Engineer: What is the target, and where does the binder sit?

Analyst: It is isopentenyl-diphosphate Delta-isomerase from Halorhodospira halophila. A helical minibinder of 73 residues lies across a site made of a helical patch and neighbouring strands and loops. Every structure and binding outcome here is computed, not measured.

Engineer: The target sequence is: MEHVVIVDPEGQRVGTEEKIRAHADGGTLHLAFCVFVFNPRGELLLQRRADSKYHFSGLWSNTCCGHPRPGEGVTEAAERRLGEEFGFVTRLHPVAQFTYHAEDHHTGLAEYEYAHVLIGRAPTDQPAPDPLEIGAWEWAAPLRIQADTQQYPLRYTPWFRRLIQEQPVADWATG

The starting binder, our first reference, is: MTRRFRRALRILGKFLRQFLRDPARVDYPALFDAIQGAYQEGRAAGASERFLDFLNELFRYVTEVNEEIKRRQ

Predicted structure:
């Protein structure tokens, strides 16, 4: 049974909970991560979530997201998940954090996350994605992404739309 | 039209009626979620590109109204 780490509003670990329960009844605030990986040309690796995903299927998003396991460090978890979804390993560095809350009125489930944002650099343009997790992938320039999210916001996950608007994603590409 | 898509449209309609009646009292996170849900279910059900584009336009318009209301406060 998969567990997530429950946190207080400042991101301090205060317990654990079964993943399904953490998303029920409006959601319980839990620890998460969002990964942004850039190639040497400064393009961001986007994923389109698989159509079989329960939430936000078929939408484009940042490189990957996930949850640390109990006892697992955030960077460690993010590097593990990147390897699972895209088949490569690179060092990831925390750059920001934010709290994200969204309810799915169709299912009654909710995302309520204290998310760490981590960035990394990929030396190759050829990831090896897991087709059970990833419906499609693309390298895209941050300015193109910014324009497209403004014009067609619903193509993208809500957290990605917010991150593109609120965070200096283009600066991360060049750092 | 699938059963899930029909349900998504009913939920969206509820929040849109509230929005049209009094945009200052709308639960905007819920309205944005409803528009997003209609988009996802419509895409999965094969809704036309024109309908999906309309939902993007709706989302942008609701965003502008919400931002204007925040500026007045």
């Amino acid at each position: 049974m998969e567990h997530v780490v429950i946190v207080d509003p400042e991101g301090q670990r205060v317990g654990t909970e079964e993943k399904i329960r953490a998303h029920a009844d409006g959601g319980t605030l839990h620890l998460a991560f969002c990964v942004f990986v850039f190639n040497p040309r400064g393009e961001l690796l986007l994923q389109r979530r698989a159509d079989s995903k329960y939430h936000f299927s078929g939408l484009w998003s940042n490189t990957c997201c996930g949850h640390p396991r109990p006892g697992e460090g955030v960077t460690e978890a993010a590097e593990r998940r990147l390897g699972e979804e895209f088949g490569f390993v690179t060092r990831l560095h925390p750059v920001a954090q934010f709290t994200y809350h969204a309810e799915d009125h169709h299912t009654g489930l909710a995302e309520y996350e204290y998310a760490h944002v981590l960035i990394g650099r990929a030396p190759t343009d050829q990831p090896a994605p897991d087709p059970l997790e990833i419906g499609a992938w693309e390298w895209a320039a941050p300015l193109r992404i910014q324009a497209d999210t403004q014009q067609y916001p619903l193509r993208y996950t809500p957290w990605f739309r917010r991150l593109i608007q609120e965070q200096p994603v283009a600066d991360w590409a060049t750092g | 039209m699938t059963r899930r898509f029909r349900r998504a449209l009913r939920i969206l309609g509820k929040f849109l009626r509230q929005f049209l009646r009094d945009p200052a009292r709308v639960d905007y996170p819920a309205l944005f979620d409803a528009i997003q849900g209609a988009y996802q279910e419509g895409r999965a059900a094969g809704a036309s590109e024109r309908f999906l584009d309309f939902l993007n336009e709706l989302f942008r318009y609701v965003t502008e109204v919400n931002e204007e209301i925040k500026r007045r406060q």

What comes of changing the binder's Q to F at position 40 and R to K at position 60?

Analyst: Q40, in helix 2, rests on target F56 and L59. R60, in helix 3, touches target P153 and hydrogen-bonds to the Q151 backbone. The predicted effect is negative. K60 keeps those partners, but F40 trades L59 for target S57, and binder I35 leaves target L154. Poorer hydrophobic packing may be responsible.

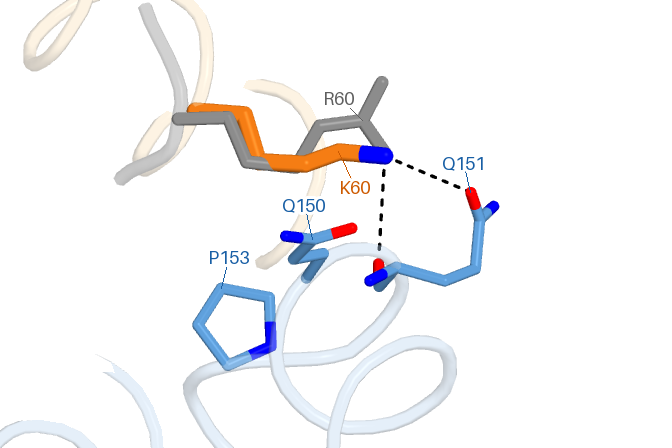
R to K at position 60 beside target Q150, Q151 and P153, with the old side chain gray, the new orange and the target blue. Dashes in these pictures mark polar contacts in a single prediction; only those that persist from model to model count as bonds in the text.

Engineer: What about A to L at position 8 with Y to V at position 39?

Analyst: A8, in helix 1, has no lasting contact, while Y39 lies against target L59 and L154. This mutant is predicted to bind much more weakly. It cannot be placed reliably, so its contacts are unknown. Valine may be too short to span both leucines, though position 8 could also matter.

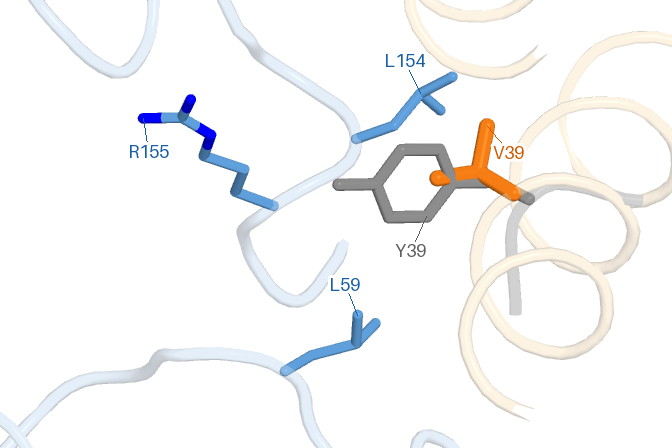
Y to V at position 39, overlaid on the reference pose, with target L59, L154 and R155.

Engineer: And R to L at position 7 with F to A at position 59?

Analyst: R7 hydrogen-bonds to the target's H106 backbone, and F59 covers target P153, L154 and R161. The predicted effect is positive, making this the reference. L7 has no stable partner and A59 keeps only L154, but binder F32 now reaches L154 and R161, and binder D33 bonds to target H105. Those neighbouring gains may explain the improvement.

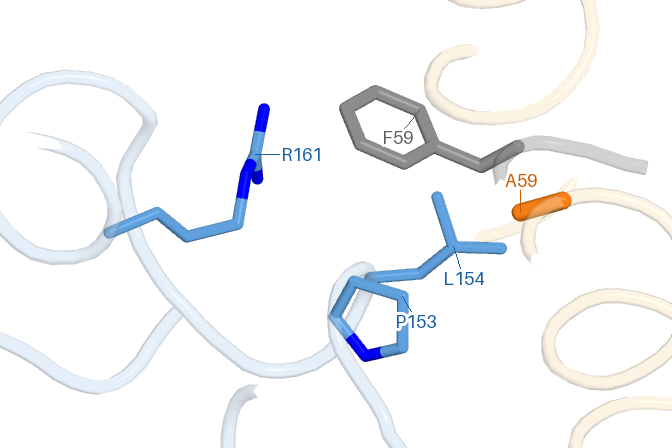
F to A at position 59, with target P153, L154 and R161.

Engineer: How does Q to M at position 36 fare with D to T at position 53?

Analyst: Q36 hydrogen-bonds to target R161 and the L154 backbone, while D53 forms a salt bridge with target R155. The mutant is predicted to bind more weakly. M36 nestles against target L59 and L154, and T53 grazes target Y152. Nonpolar contact apparently fails to repay the lost polar interactions.

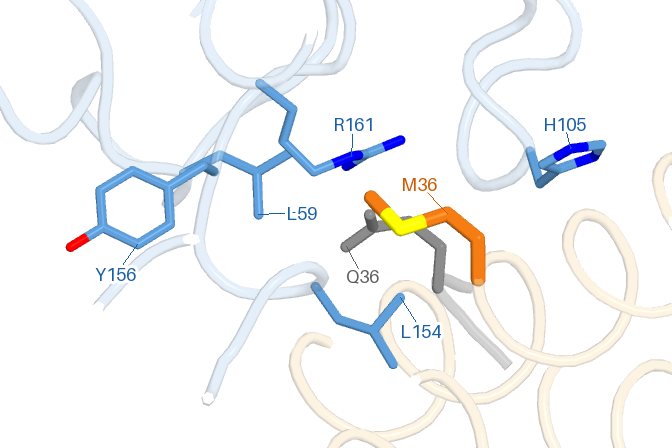
Q to M at position 36, with target L59, L154 and R161.

Engineer: Take I to Q at position 35 and A to G at position 59.

Analyst: Both old residues touch target L154, and the predicted effect is negative. Q35 still meets it, but G59 loses its hold. A polar amide probably suits the leucine less well, and glycine may loosen helix 3.

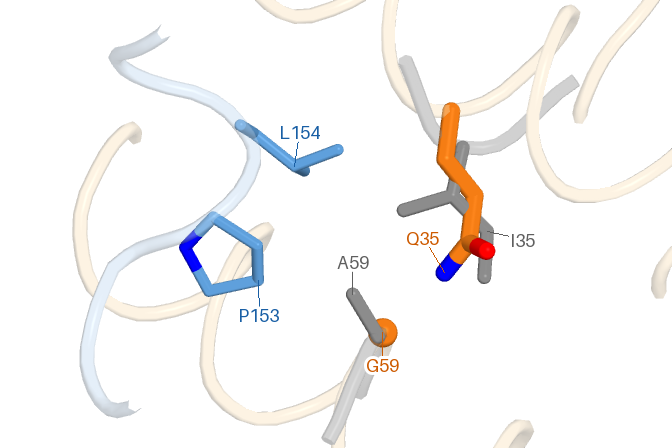
I to Q at position 35 and A to G at position 59, with target P153 and L154.

Engineer: What of F to I at position 32 with N to R at position 56?

Analyst: F32 lies on target L154 and R161. N56 sits against target Y152 and L154, hydrogen-bonding to the latter's backbone. Weaker binding is predicted. The binder shifts, with I32 retaining only R161 and R56 only its packing against L154. Arginine is probably too long to reproduce that backbone bond.

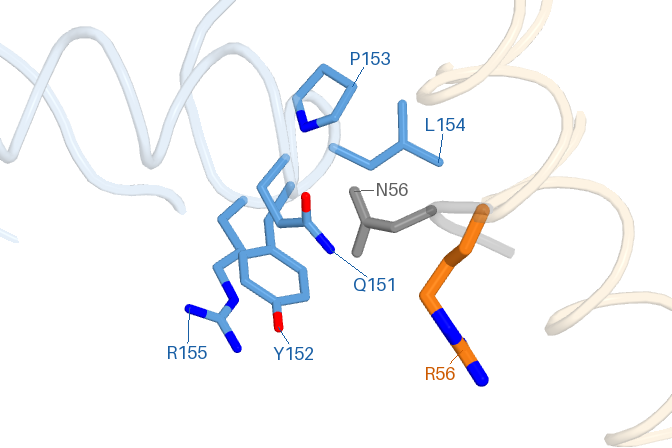
N to R at position 56, with target Y152, P153 and L154.

Engineer: Suppose F to I at position 32 comes with R to Q at position 43.

Analyst: F32 has the same two partners. R43 touches target G58 and forms a salt bridge with D51, though near the target's like-charged R48. The predicted effect is negative. I32 has no lasting contact, and Q43 only skims target S57, G58 and L59. Losing either the ring or the bridge could account for it.

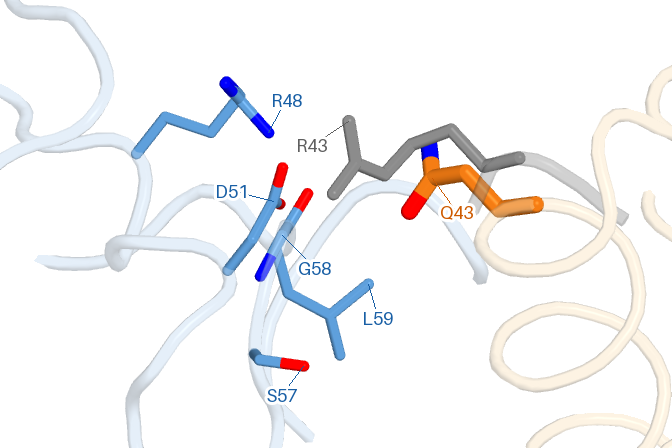
R to Q at position 43, with target R48, D51 and G58.

Engineer: And Q to V at position 36 with R to S at position 60?

Analyst: Q36 bonds to target L154 and R161, and R60 to target Q151 while lying on P153. The predicted effect is strongly negative. V36 merely brushes target H105 and L154, and S60 bonds to the target's Q150 backbone instead. Shortening both side chains probably loosens two helices' grip at once.

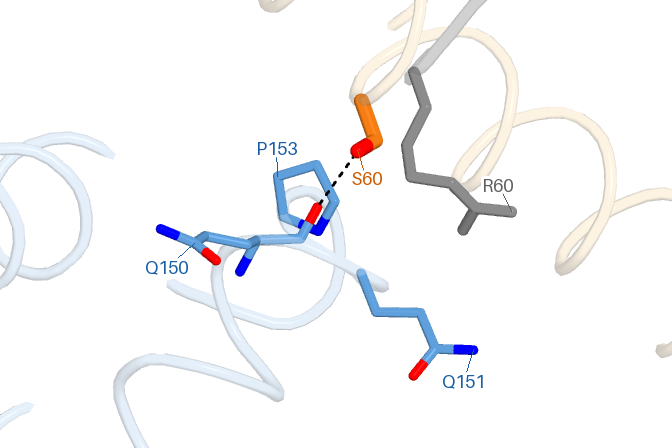
R to S at position 60, with target Q150, Q151 and P153.

Engineer: What happens with F to V at position 32 and A to M at position 59?

Analyst: Both old residues meet target L154, and F32 also reaches R161. Predicted binding is essentially unchanged, so the reference stays. V32 hardly reaches R161, while M59 covers target P153 and L154. One position may recover what the other gives up.

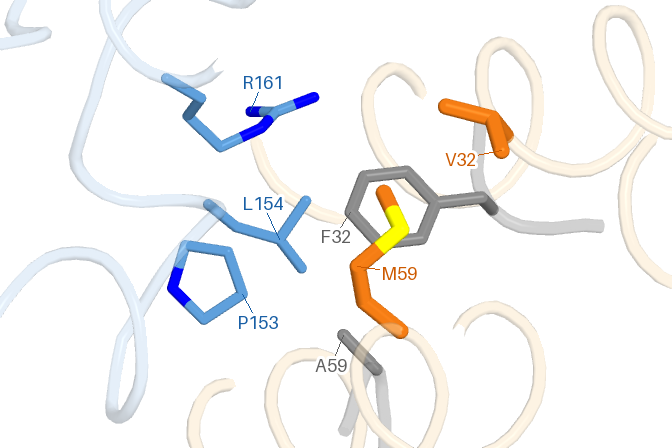
A to M at position 59 and F to V at position 32, with target P153, L154 and R161.

Engineer: Consider D to Y at position 33 with E to K at position 41.

Analyst: D33 hydrogen-bonds to target H105, and E41 leans on H106 in the same loop. The mutant is predicted to bind more weakly. Yet Y33 adds packing and bonds to the target's E103 and D104 backbone, while K41 keeps H106. The contacts do not explain this result.

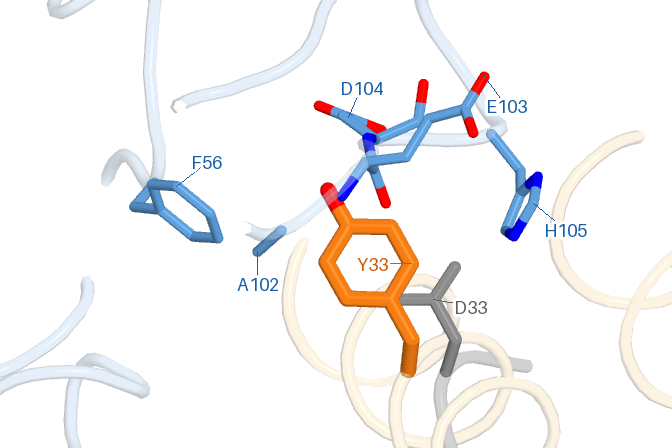
D to Y at position 33, with target F56, E103, D104 and H105.

Engineer: How about Q to T at position 40 with N to S at position 56?

Analyst: Q40 touches target L59, while N56 holds target Y152 and L154. The predicted effect is strongly negative. No dependable placement emerges, so any reason is tentative, but both shorter side chains may fall short of their partners.

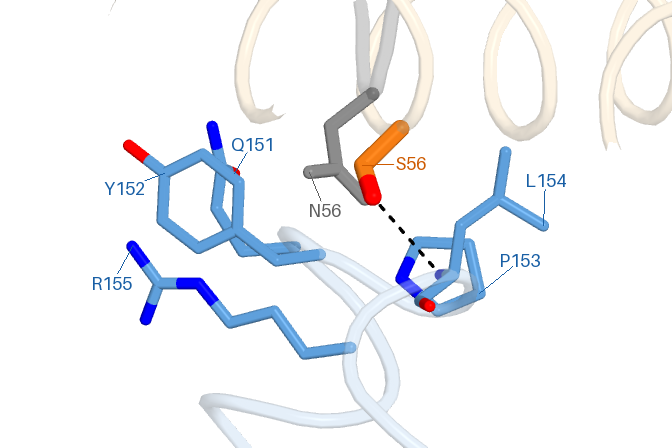
N to S at position 56, with target Y152, P153 and L154.

Engineer: And E to L at position 41 with N to M at position 56?

Analyst: E41 rests on target H106, and N56 bonds to the target's L154 backbone. This pair is predicted to bind far more weakly. L41 keeps H106, and M56 lies along target Y152, P153 and L154 without the hydrogen bond. That missing bond is a plausible cause, although position 41 may contribute.

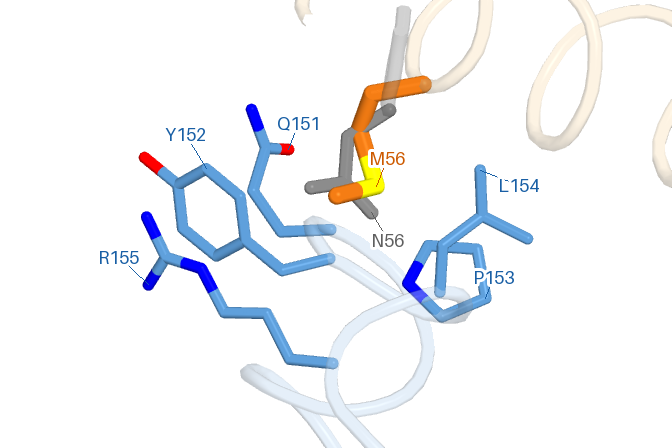
N to M at position 56, with target Y152, P153 and L154.

Engineer: What follows from Q to S at position 36 with G to D at position 37?

Analyst: Q36 bonds to target L154 and R161, whereas G37 scarcely meets target H106. The predicted effect is neutral, and neither substitution is kept. S36 loses both bonds, but D37 gains one to H106, which may compensate.

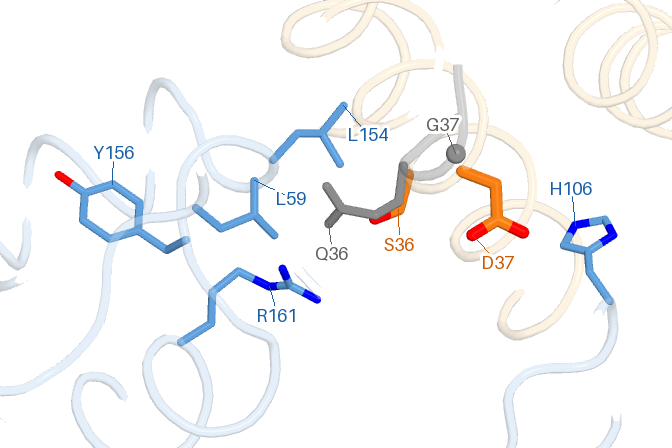
Q to S at position 36 and G to D at position 37, with target H106, L154 and R161.

Engineer: What about F to M at position 32 with E to Q at position 41?

Analyst: F32 contacts target L154 and R161, and E41 contacts target H106. Here the predicted effect is negative. M32 only grazes R161, as Q41 does H106, and binder D33 loses its bond to target H105. Thinner contact along helix 2 is the likely cost.

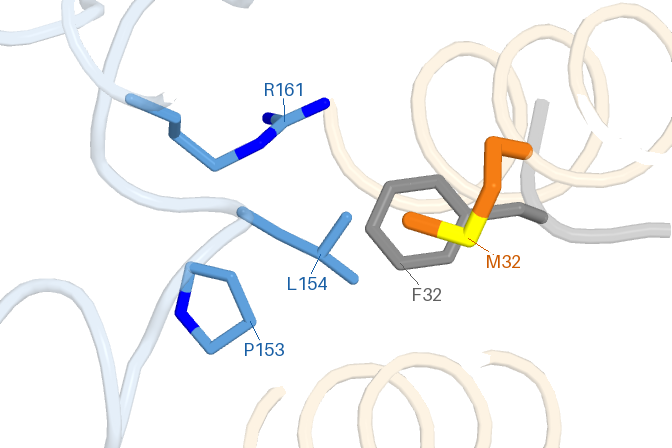
F to M at position 32, with target P153, L154 and R161.

Engineer: Take D to S at position 33 with I to L at position 35.

Analyst: D33 bonds to target H105, and I35 sits against target L154. The mutant is predicted to bind more tightly and becomes the reference. S33 bonds to the target's E103 backbone, L35 keeps L154, and binder Q36 adds contact with target L59. A small hydroxyl and a differently branched hydrophobic side chain may seat helix 2 better, but their contributions cannot be separated.

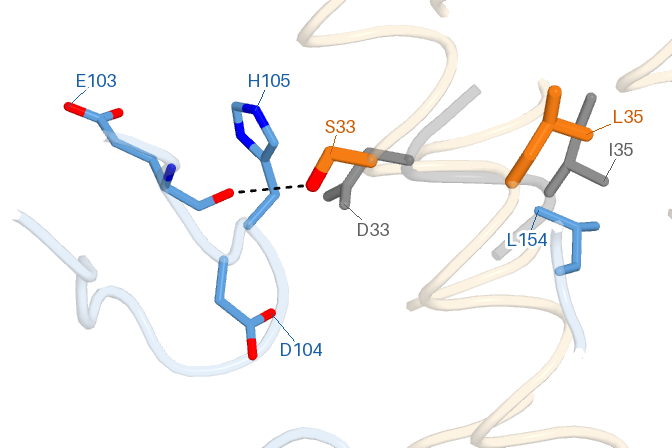
D to S at position 33 and I to L at position 35, with target E103, H105 and L154.

Engineer: And Q to I at position 40 with A to F at position 59?

Analyst: In this reference, Q40 touches target F56 and L59, and A59 touches target L154. The predicted effect is positive, so both substitutions carry forward. I40 keeps the same partners, binder F59 covers target P153 and L154, and binder S33 adds a bond to the target's H105 backbone. Nonpolar side chains plausibly match both patches, though an earlier mutant improved while losing F59, so the ring's value may depend on context.

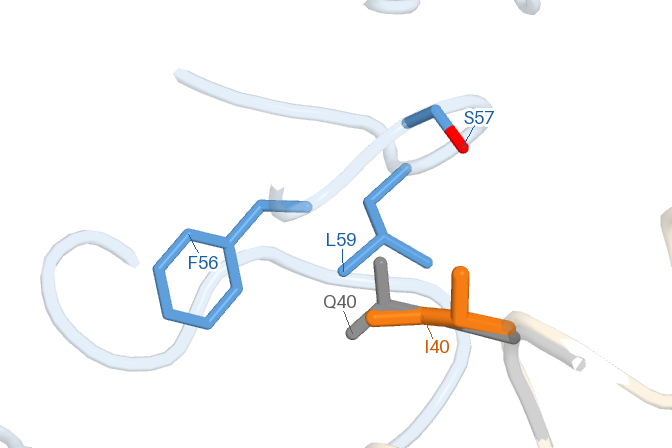
Q to I at position 40, with target F56, S57 and L59.

Engineer: How does Q to D at position 36 fare with I to W at position 40?

Analyst: Q36 engages target L59, L154 and R161, and I40 rests on target F56 and L59. Predicted binding is about the same, leaving the reference in place. D36 keeps only R161, through a salt bridge, while W40 also spreads onto target H55, D104 and H106. The broader packing may offset the lost bond to L154.

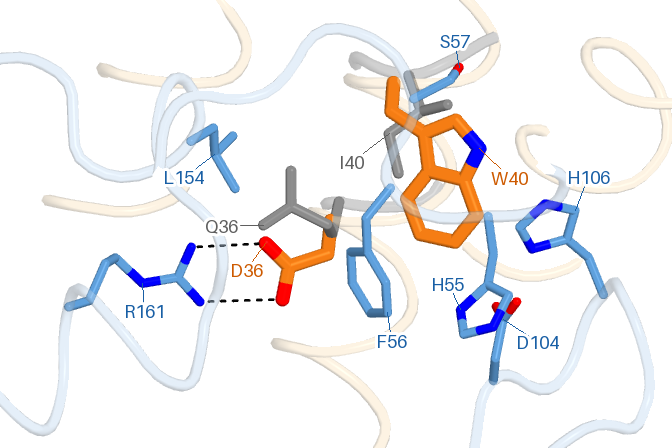
I to W at position 40 and Q to D at position 36, with target H55, F56, H106 and R161.

Engineer: Which design is best overall?

Analyst: The one that differs from the start by L7, S33, L35 and I40. It is predicted to bind much more tightly than the starting binder, with a confidently modelled interface.

Its sequence is: MTRRFRLALRILGKFLRQFLRDPARVDYPALFSALQGAYIEGRAAGASERFLDFLNELFRYVTEVNEEIKRRQ

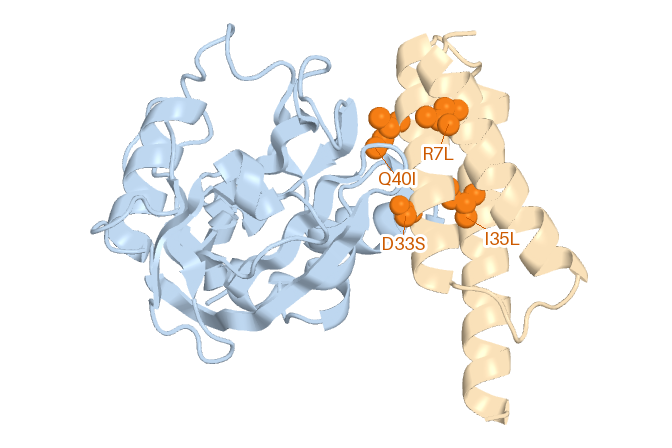
The whole final complex, with the target pale blue, the binder pale orange and side chains that differ from the start as orange spheres.

Engineer: What does this target want from a binder?

Analyst: The predictions favor hydrophobic cover from helices 2 and 3: binder L35, Y39 and F59 around target L154, and binder I40 on target F56 and L59. They also favor polar side chains that reach the target's backbone: a small hydroxyl at 33, amides at 36 and 56, and arginine at 60. Binder R43 adds a salt bridge to target D51.

Since the substitutions come in pairs, advice on single positions is inference. Position 59 appears tolerant of different sizes, and position 36 accepts other polar residues when contacts are added nearby. The predictions argue against replacing N56, shrinking Y39 or R60, making position 36 nonpolar, or giving up F32 without compensating packing.